# A helical minibinder against a Flavobacteriaceae DnaA-like protein

A phenylalanine near the C-terminus of the target, a DnaA-like protein from Flavobacteriaceae, marked the binding site. Together with a second phenylalanine, a valine and two leucines, it formed a nonpolar patch rimmed by charged and polar residues.

Target sequence: MKKTAHDYHDLQQSIDSLIGKFGLQKTIEVIDSLTSNTELTTQDKEKVKLLLVFIISQSIEVFDLKEENFYTSSVQEYREARMSCYYLLKKYTDSSYAKIGESFNQSKRAILYNYHKCDEILSIPQFYKPFVEKFKILENNIINFIAKLN

Starting binder, 63 residues: SSEEELEALKKARSKLLKALNRIKSGKPGEDNRKAIEETIRAFEAYEQAKDDYRDAVNREEQQ

The two are predicted to dock like this:
Amino acid sequence: MKKTAHDYHDLQQSIDSLIGKFGLQKTIEVIDSLTSNTELTTQDKEKVKLLLVFIISQSIEVFDLKEENFYTSSVQEYREARMSCYYLLKKYTDSSYAKIGESFNQSKRAILYNYHKCDEILSIPQFYKPFVEKFKILENNIINFIAKLN
Amino acid sequence: SSEEELEALKKARSKLLKALNRIKSGKPGEDNRKAIEETIRAFEAYEQAKDDYRDAVNREEQQ
């Protein structure tokens, strides 16, 4: 099977079909509802805490790390895993950089730096293929988990 | 003894991770409310076990 079963044209056709069936306004409402289901807010504090624990456990598994060294190791894979956690927490919750830092014993500045570094790496993925492959697995696991929490 | 508290902590962690995996393995669109409630209780038990272990270690250090 081809690596990409669907392309942008296929997506466009699916959206056009929805518009034809439900009209433009209803289609927009449905799409908006789906996108709101991919994020948690700090007002749902218990679910955000569960997501935090899940992200950490999945990053340890995906990056093949030792849990006892997760927070403190300066080895590249550990730094990459923690950077991924900061980025994904910021992307999928409305937590502040300072709040994320509290969970990892890191300053707001350190979280901000790692967020932007991760964002830069993801913009040039061909130079960081092993990391990007792990990051994509981790992100997919997180998206699926959030959908089940909602 | 701190050894007993450590074992309880390991059990609580294992229960929490298992509960998180049940949510992960659930079907999209299913009512996961009971699984989420169970996971919240497991998280609270895990946090309590961490505190209990820390307290037990501190008592041993003061001997």
């Amino acid at each position: 099977m081809k690596k990409t079963a669907h392309d942008y044209h296929d997506l466009q056709q699916s959206i056009d079909s929805l518009i034809g069936k439900f009209g433009l306004q209803k289609t927009i409402e449905v799409i908006d509802s789906l996108t709101s289901n991919t994020e948690l807010t700090t007002q749902d504090k218990e679910k955000v805490k569960l997501l935090l624990v899940f992200i950490i456990s999945q990053s340890i598994e995906v990056f093949d790390l030792k849990e006892e060294n997760f927070y403190t190791s300066s080895v590249q894979e550990y730094r990459e895993a923690r950077m991924s956690c900061y980025y994904l927490l910021k992307k999928y919750t409305d937590s502040s950089y300072a709040k994320i830092g509290e969970s990892f014993n890191q300053s707001k500045r350190a979280i901000l730096y790692n967020y932007h570094k991760c964002d830069e790496i993801l913009s040039i993925p061909q130079f960081y293929k092993p990391f990007v492959e792990k990051f994509k697995i981790l992100e997919n696991n997180i998206i699926n988990f959030i959908a089940k929490l909602n | 003894s701190s050894e007993e508290e450590l074992e309880a902590l390991k059990k609580a962690r294992s229960k929490l991770l298992k509960a998180l995996n049940r949510i992960k393995s659930g079907k999209p669109g299913e009512d996961n409310r009971k699984a989420i409630e169970e996971t919240i209780r497991a998280f609270e038990a895990y946090e309590q076990a961490k505190d209990d272990y820390r307290d037990a270690v501190n008592r041993e250090e003061q001997q």

The binder's first helix laid Leu20 and Ile23 against that phenylalanine, target Phe145, while its second helix covered target Leu50 and Leu149. All structures and binding changes described here were computed, not measured.

## The second helix and the connecting loop

Round 1 introduced G26A and F43L, and with them the binder was predicted to engage the target far better. Binder Ala26 kept the loop's backbone hydrogen bond to target Lys148. Binder Leu43 still rested on target Lys49 and Leu50 but no longer reached Val53. These contacts did not explain the gain, and neither mutation could be credited alone. Both entered the running best.

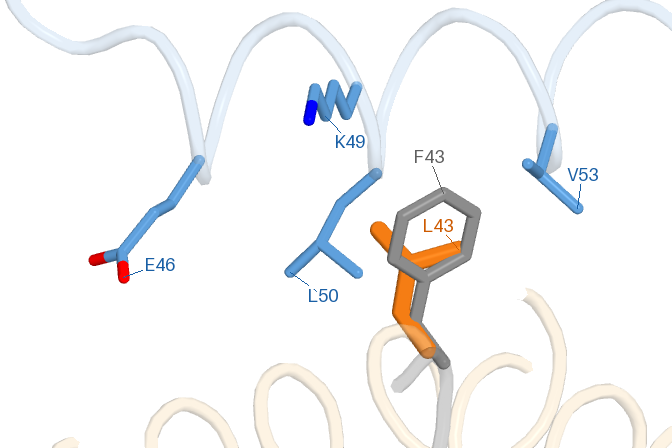
F43L beside target Glu46, Lys49, Leu50 and Val53, with the old side chain gray, the new one orange and target residues blue. Here and below, any dashes link polar atoms that lie close in one sampled model; the text counts only contacts that most of the models share.

Round 2 concerned L17N and I40N: predicted binding worsened. Binder Asn17 gained a hydrogen bond to target Ser57, but Asn40 kept only target Leu50, whereas isoleucine had also touched Glu46. Lost nonpolar packing may have outweighed the new bond, and the pair was dropped.

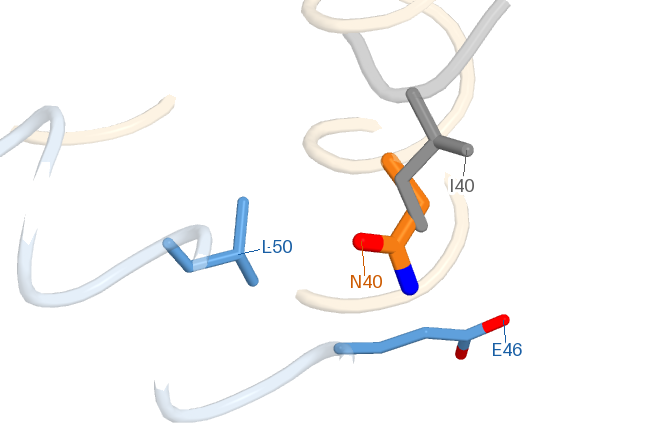
I40N beside target Glu46 and Leu50.

## The end of the first helix and the charged rim

In the presence of K24E and E47K, in round 3, modelled binding appeared greatly diminished. Binder Lys24 had lain against target Phe54 and hydrogen-bonded to Gln58, while binder Glu47 had formed a salt bridge with target Lys49. With both charges reversed, the binder could not be placed reliably, so its new contacts were unknown.

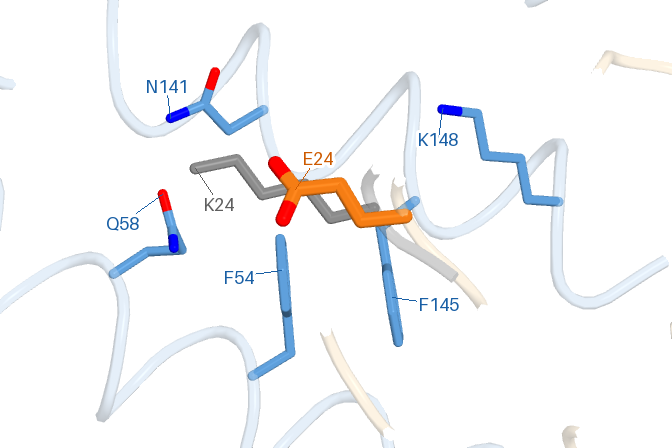
K24E among target Phe54, Gln58, Asn141, Phe145 and Lys148.

In round 4, K24H and A26D left a binder expected to be much weaker. Binder His24 touched target Phe54 and Asn141 but gave up Gln58, and both mutated positions kept their backbone bonds to target Lys148. Either the rigid ring or the charge added to the loop could have been responsible.

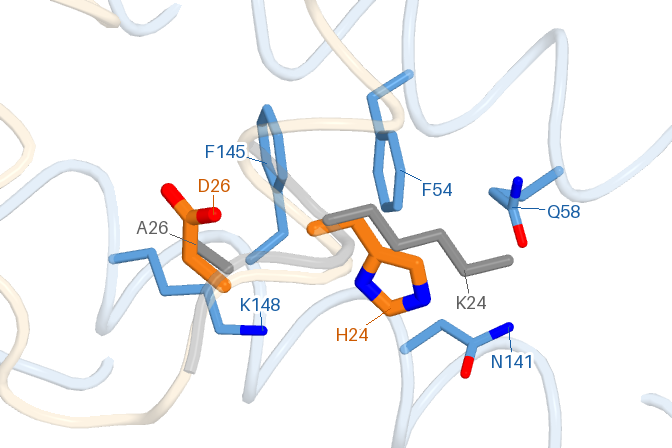
K24H and A26D near target Phe54, Gln58, Asn141 and Lys148.

Swapped alone into the running best in round 5, E47K severely impaired computed binding. The salt bridge to target Lys49 gave way to two neighbouring positive charges, which presumably repelled each other. This mutation could therefore have accounted for much of the loss in round 3.

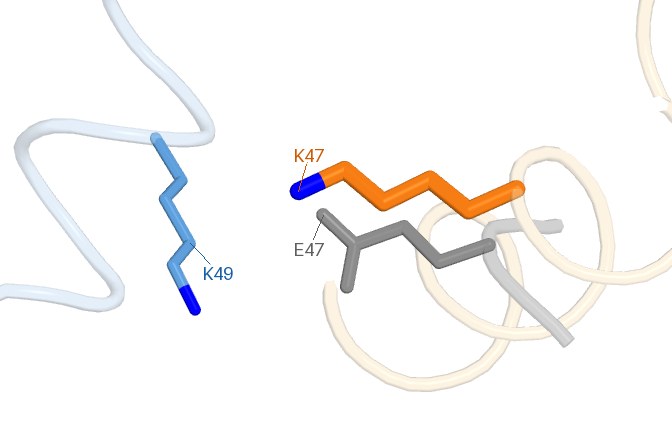
E47K opposite target Lys49.

## The nonpolar patch and its margins

When the binder took on A26G and I36T in round 6, its predicted engagement was impaired. Binder Ile36 had packed against target Leu149, whereas threonine only grazed Leu149 and Asn150. Binder Gly26 kept its backbone bond, and new contacts around the loop evidently did not compensate. Thinner packing, a more flexible loop or both may have been the cause.

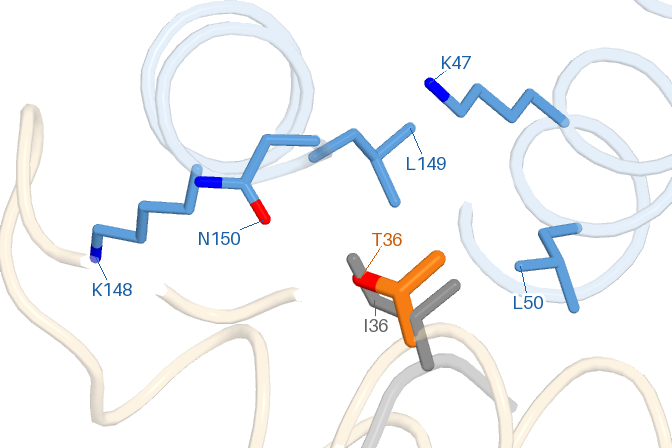
I36T near target Leu50, Lys148, Leu149 and Asn150.

The mutation in round 7 was L20W, and modelled binding worsened sharply. Binder Leu20 had nestled among target Leu50, Val53, Phe54 and Phe145. No dependable complex emerged with tryptophan, whose indole was probably too large for that space.

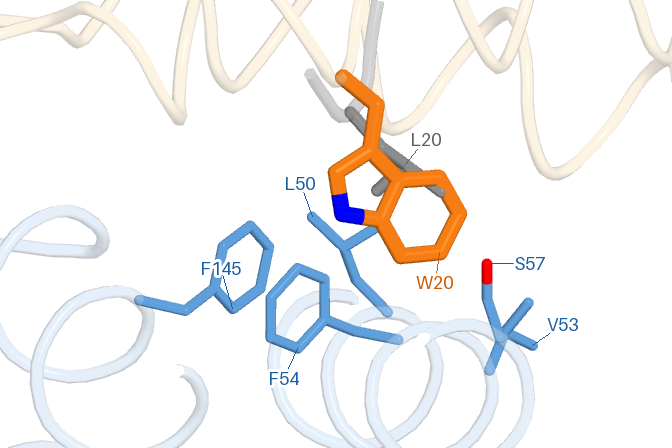
L20W among target Leu50, Val53, Phe54 and Phe145.

With I40V present, in round 8, predicted binding appeared essentially unaffected. Valine, one carbon smaller but likewise branched and nonpolar, preserved the contacts with target Glu46 and Leu50. The running best retained Ile40 and still carried only the round 1 mutations.

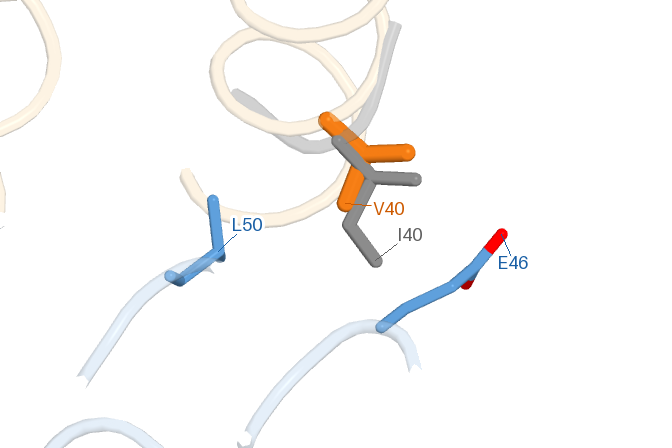
I40V beside target Glu46 and Leu50.

In round 9, K24A made for a stronger binder in the prediction. Binder Ala24 lost lysine's contacts with target Gln58, including the hydrogen bond, yet still touched Phe54 and kept the backbone bond to Lys148. Binder Ile23 also came to rest on target Lys148. Alanine favors helices and has no long side chain to immobilize, which may have repaid the lost bond. K24A joined the running best.

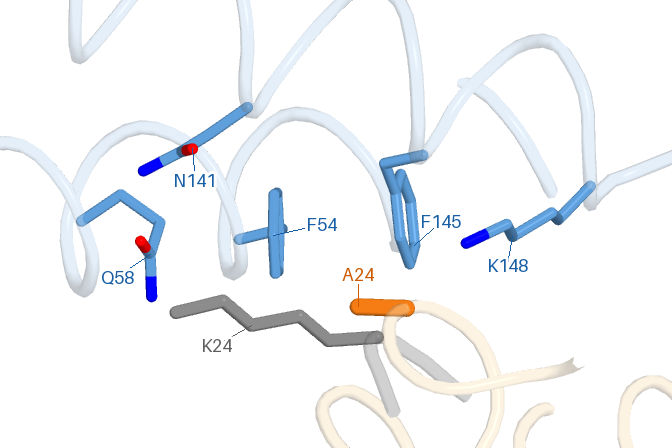
K24A near target Phe54, Gln58, Phe145 and Lys148.

## The target's C-terminal tail

Placed in the running best in round 10, I36E greatly impaired expected binding. Binder Glu36 still touched target Leu149, reached Asn150 and even hydrogen-bonded to its backbone. The cost of stripping water from a carboxylate beside a leucine probably exceeded the value of the added contacts.

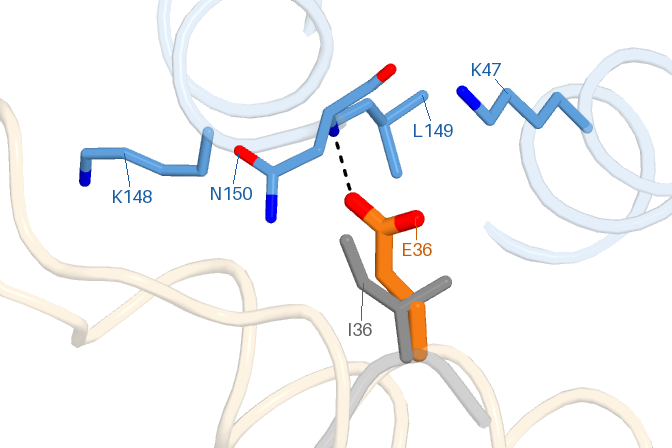
I36E beside target Lys47, Lys148, Leu149 and Asn150.

Once the binder took on A24T and A26M, in round 11, its computed engagement was much poorer. Both backbone bonds to target Lys148 survived and binder Thr24 added contact with target Phe145, but binder Leu20 lost target Leu50. The larger side chains may have shifted the binder's seating, although their effects could not be separated.

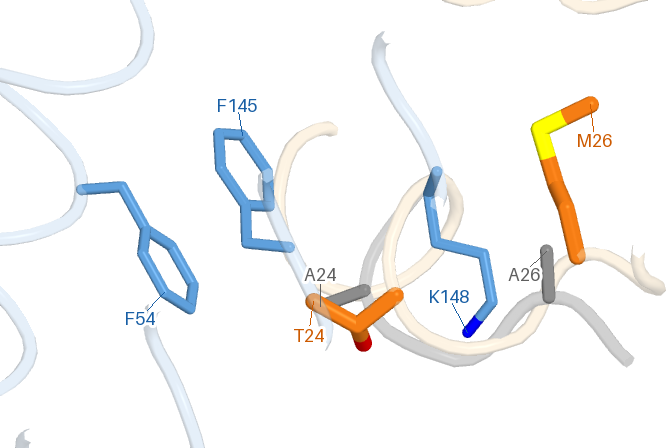
A24T and A26M near target Phe54, Phe145 and Lys148.

## Along the two helices and across the loop

Round 12 examined L17E and A26V: predicted binding fell steeply. Binder Glu17, like the leucine before it, only brushed target Ser57, while Val26 lost the backbone bond to target Lys148. Binder Ala24 also parted from target Phe54, and binder Glu47 from target Lys49. The branched valine may have distorted the loop, though the new charge could also have contributed.

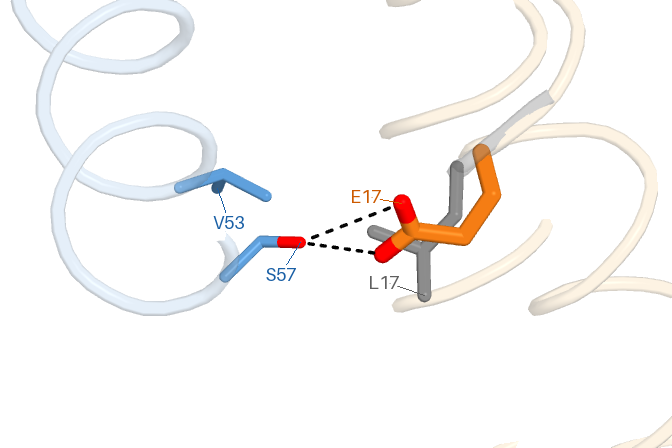
L17E beside target Val53 and Ser57.

In the presence of L17Y and L20W, in round 13, modelled binding appeared far weaker. Binder Leu17 had been peripheral and Leu20 central to the nonpolar patch, and the variant yielded no trustworthy arrangement. Since L20W had been very damaging alone, the result said little about the tyrosine.

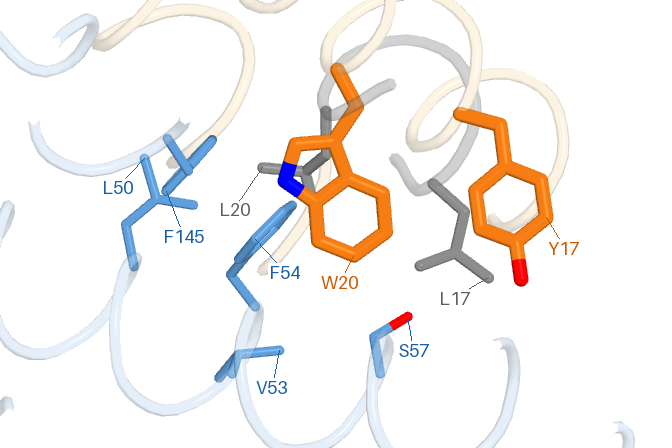
L17Y and L20W among target Leu50, Val53, Phe54, Ser57 and Phe145.

In round 14, N21V and T39L left the binder with much lower predicted affinity. Binder Asn21 had skimmed target Phe54 and Gln58, and binder Thr39 had sat against target Leu50. Leucine might have crowded that contact, but without a reliable complex the cause remained open.

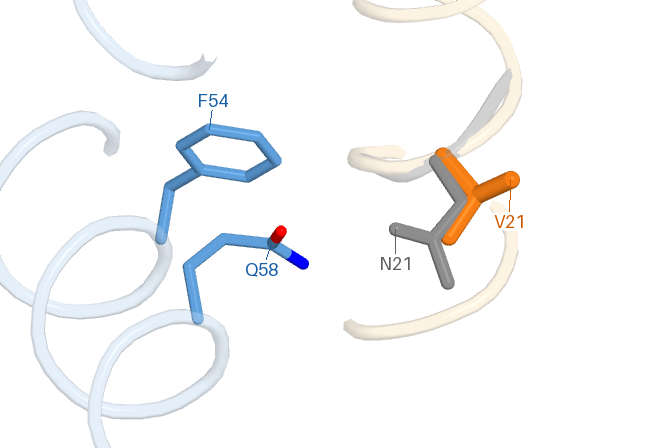
N21V near target Phe54 and Gln58, with the variant laid onto the earlier design's pose.

Introduced into the running best in round 15, A24K and N32A badly impaired computed binding, and the binder's placement became uncertain. Binder Asn32 had hydrogen-bonded to the backbone of target Lys148, as an alanine side chain cannot. Because earlier designs had accommodated Lys24, suspicion fell mainly on N32A, although it was not tested alone.

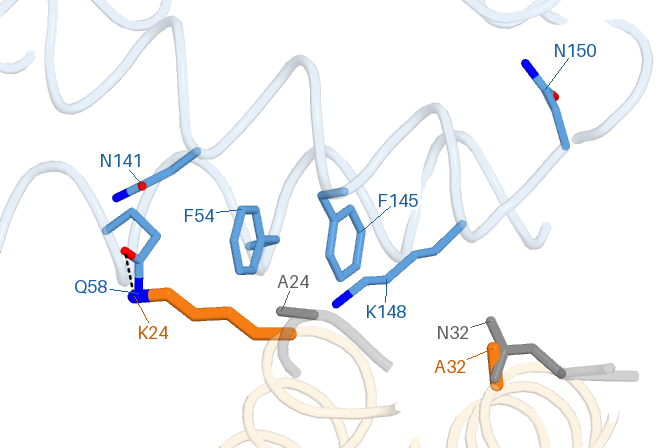
A24K and N32A near target Phe54, Gln58, Lys148 and Asn150.

When the binder took on L17Y and L43R in round 16, its predicted engagement was enhanced. Binder Tyr17 lay against target Ser57 and hydrogen-bonded to Glu67, beyond leucine's reach. Binder Arg43 stretched across target Lys49, Leu50 and Val53 and formed a salt bridge with Glu46. These gains apparently outweighed its closeness to the positive Lys49 and the loss of binder Glu47's salt bridge. Neither mutation's share was isolated, and both were kept.

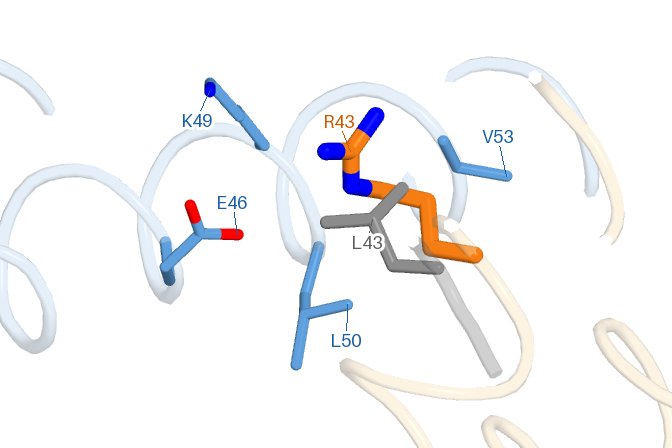
L43R among target Glu46, Lys49, Leu50 and Val53.

## The whole interface

The round 16 design was the best overall and was predicted to bind far better than the start, from which it differed by L17Y, K24A, G26A and F43R.

Final binder: SSEEELEALKKARSKLYKALNRIASAKPGEDNRKAIEETIRAREAYEQAKDDYRDAVNREEQQ

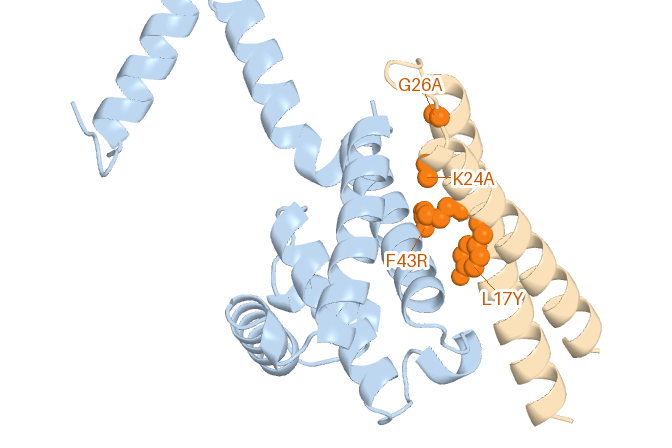
The final complex, with the target pale blue, the binder pale orange and side chains that differ from the start as orange spheres.

The predictions favored a binder with an aliphatic core: Leu20 against target Val53, Phe54 and Phe145, Ile23 on target Phe145, Ile36 on target Leu149, and isoleucine or valine at position 40 over target Leu50. Near the loop they favored alanines at binder positions 24 and 26, whose backbones bonded to target Lys148, and probably the retention of binder Asn32. At the rim they favored long side chains with polar tips, with binder Tyr17 and Arg43, as a pair, reaching target Glu67 and Glu46.

They disfavored tryptophan at binder position 20, glutamate at 36, and lysine at 47 facing target Lys49. Residues larger than alanine at binder position 26 also warranted caution, although each was tried alongside another mutation. Added hydrogen bonds did not ensure better predicted binding, particularly where a polar group replaced a well-packed nonpolar one.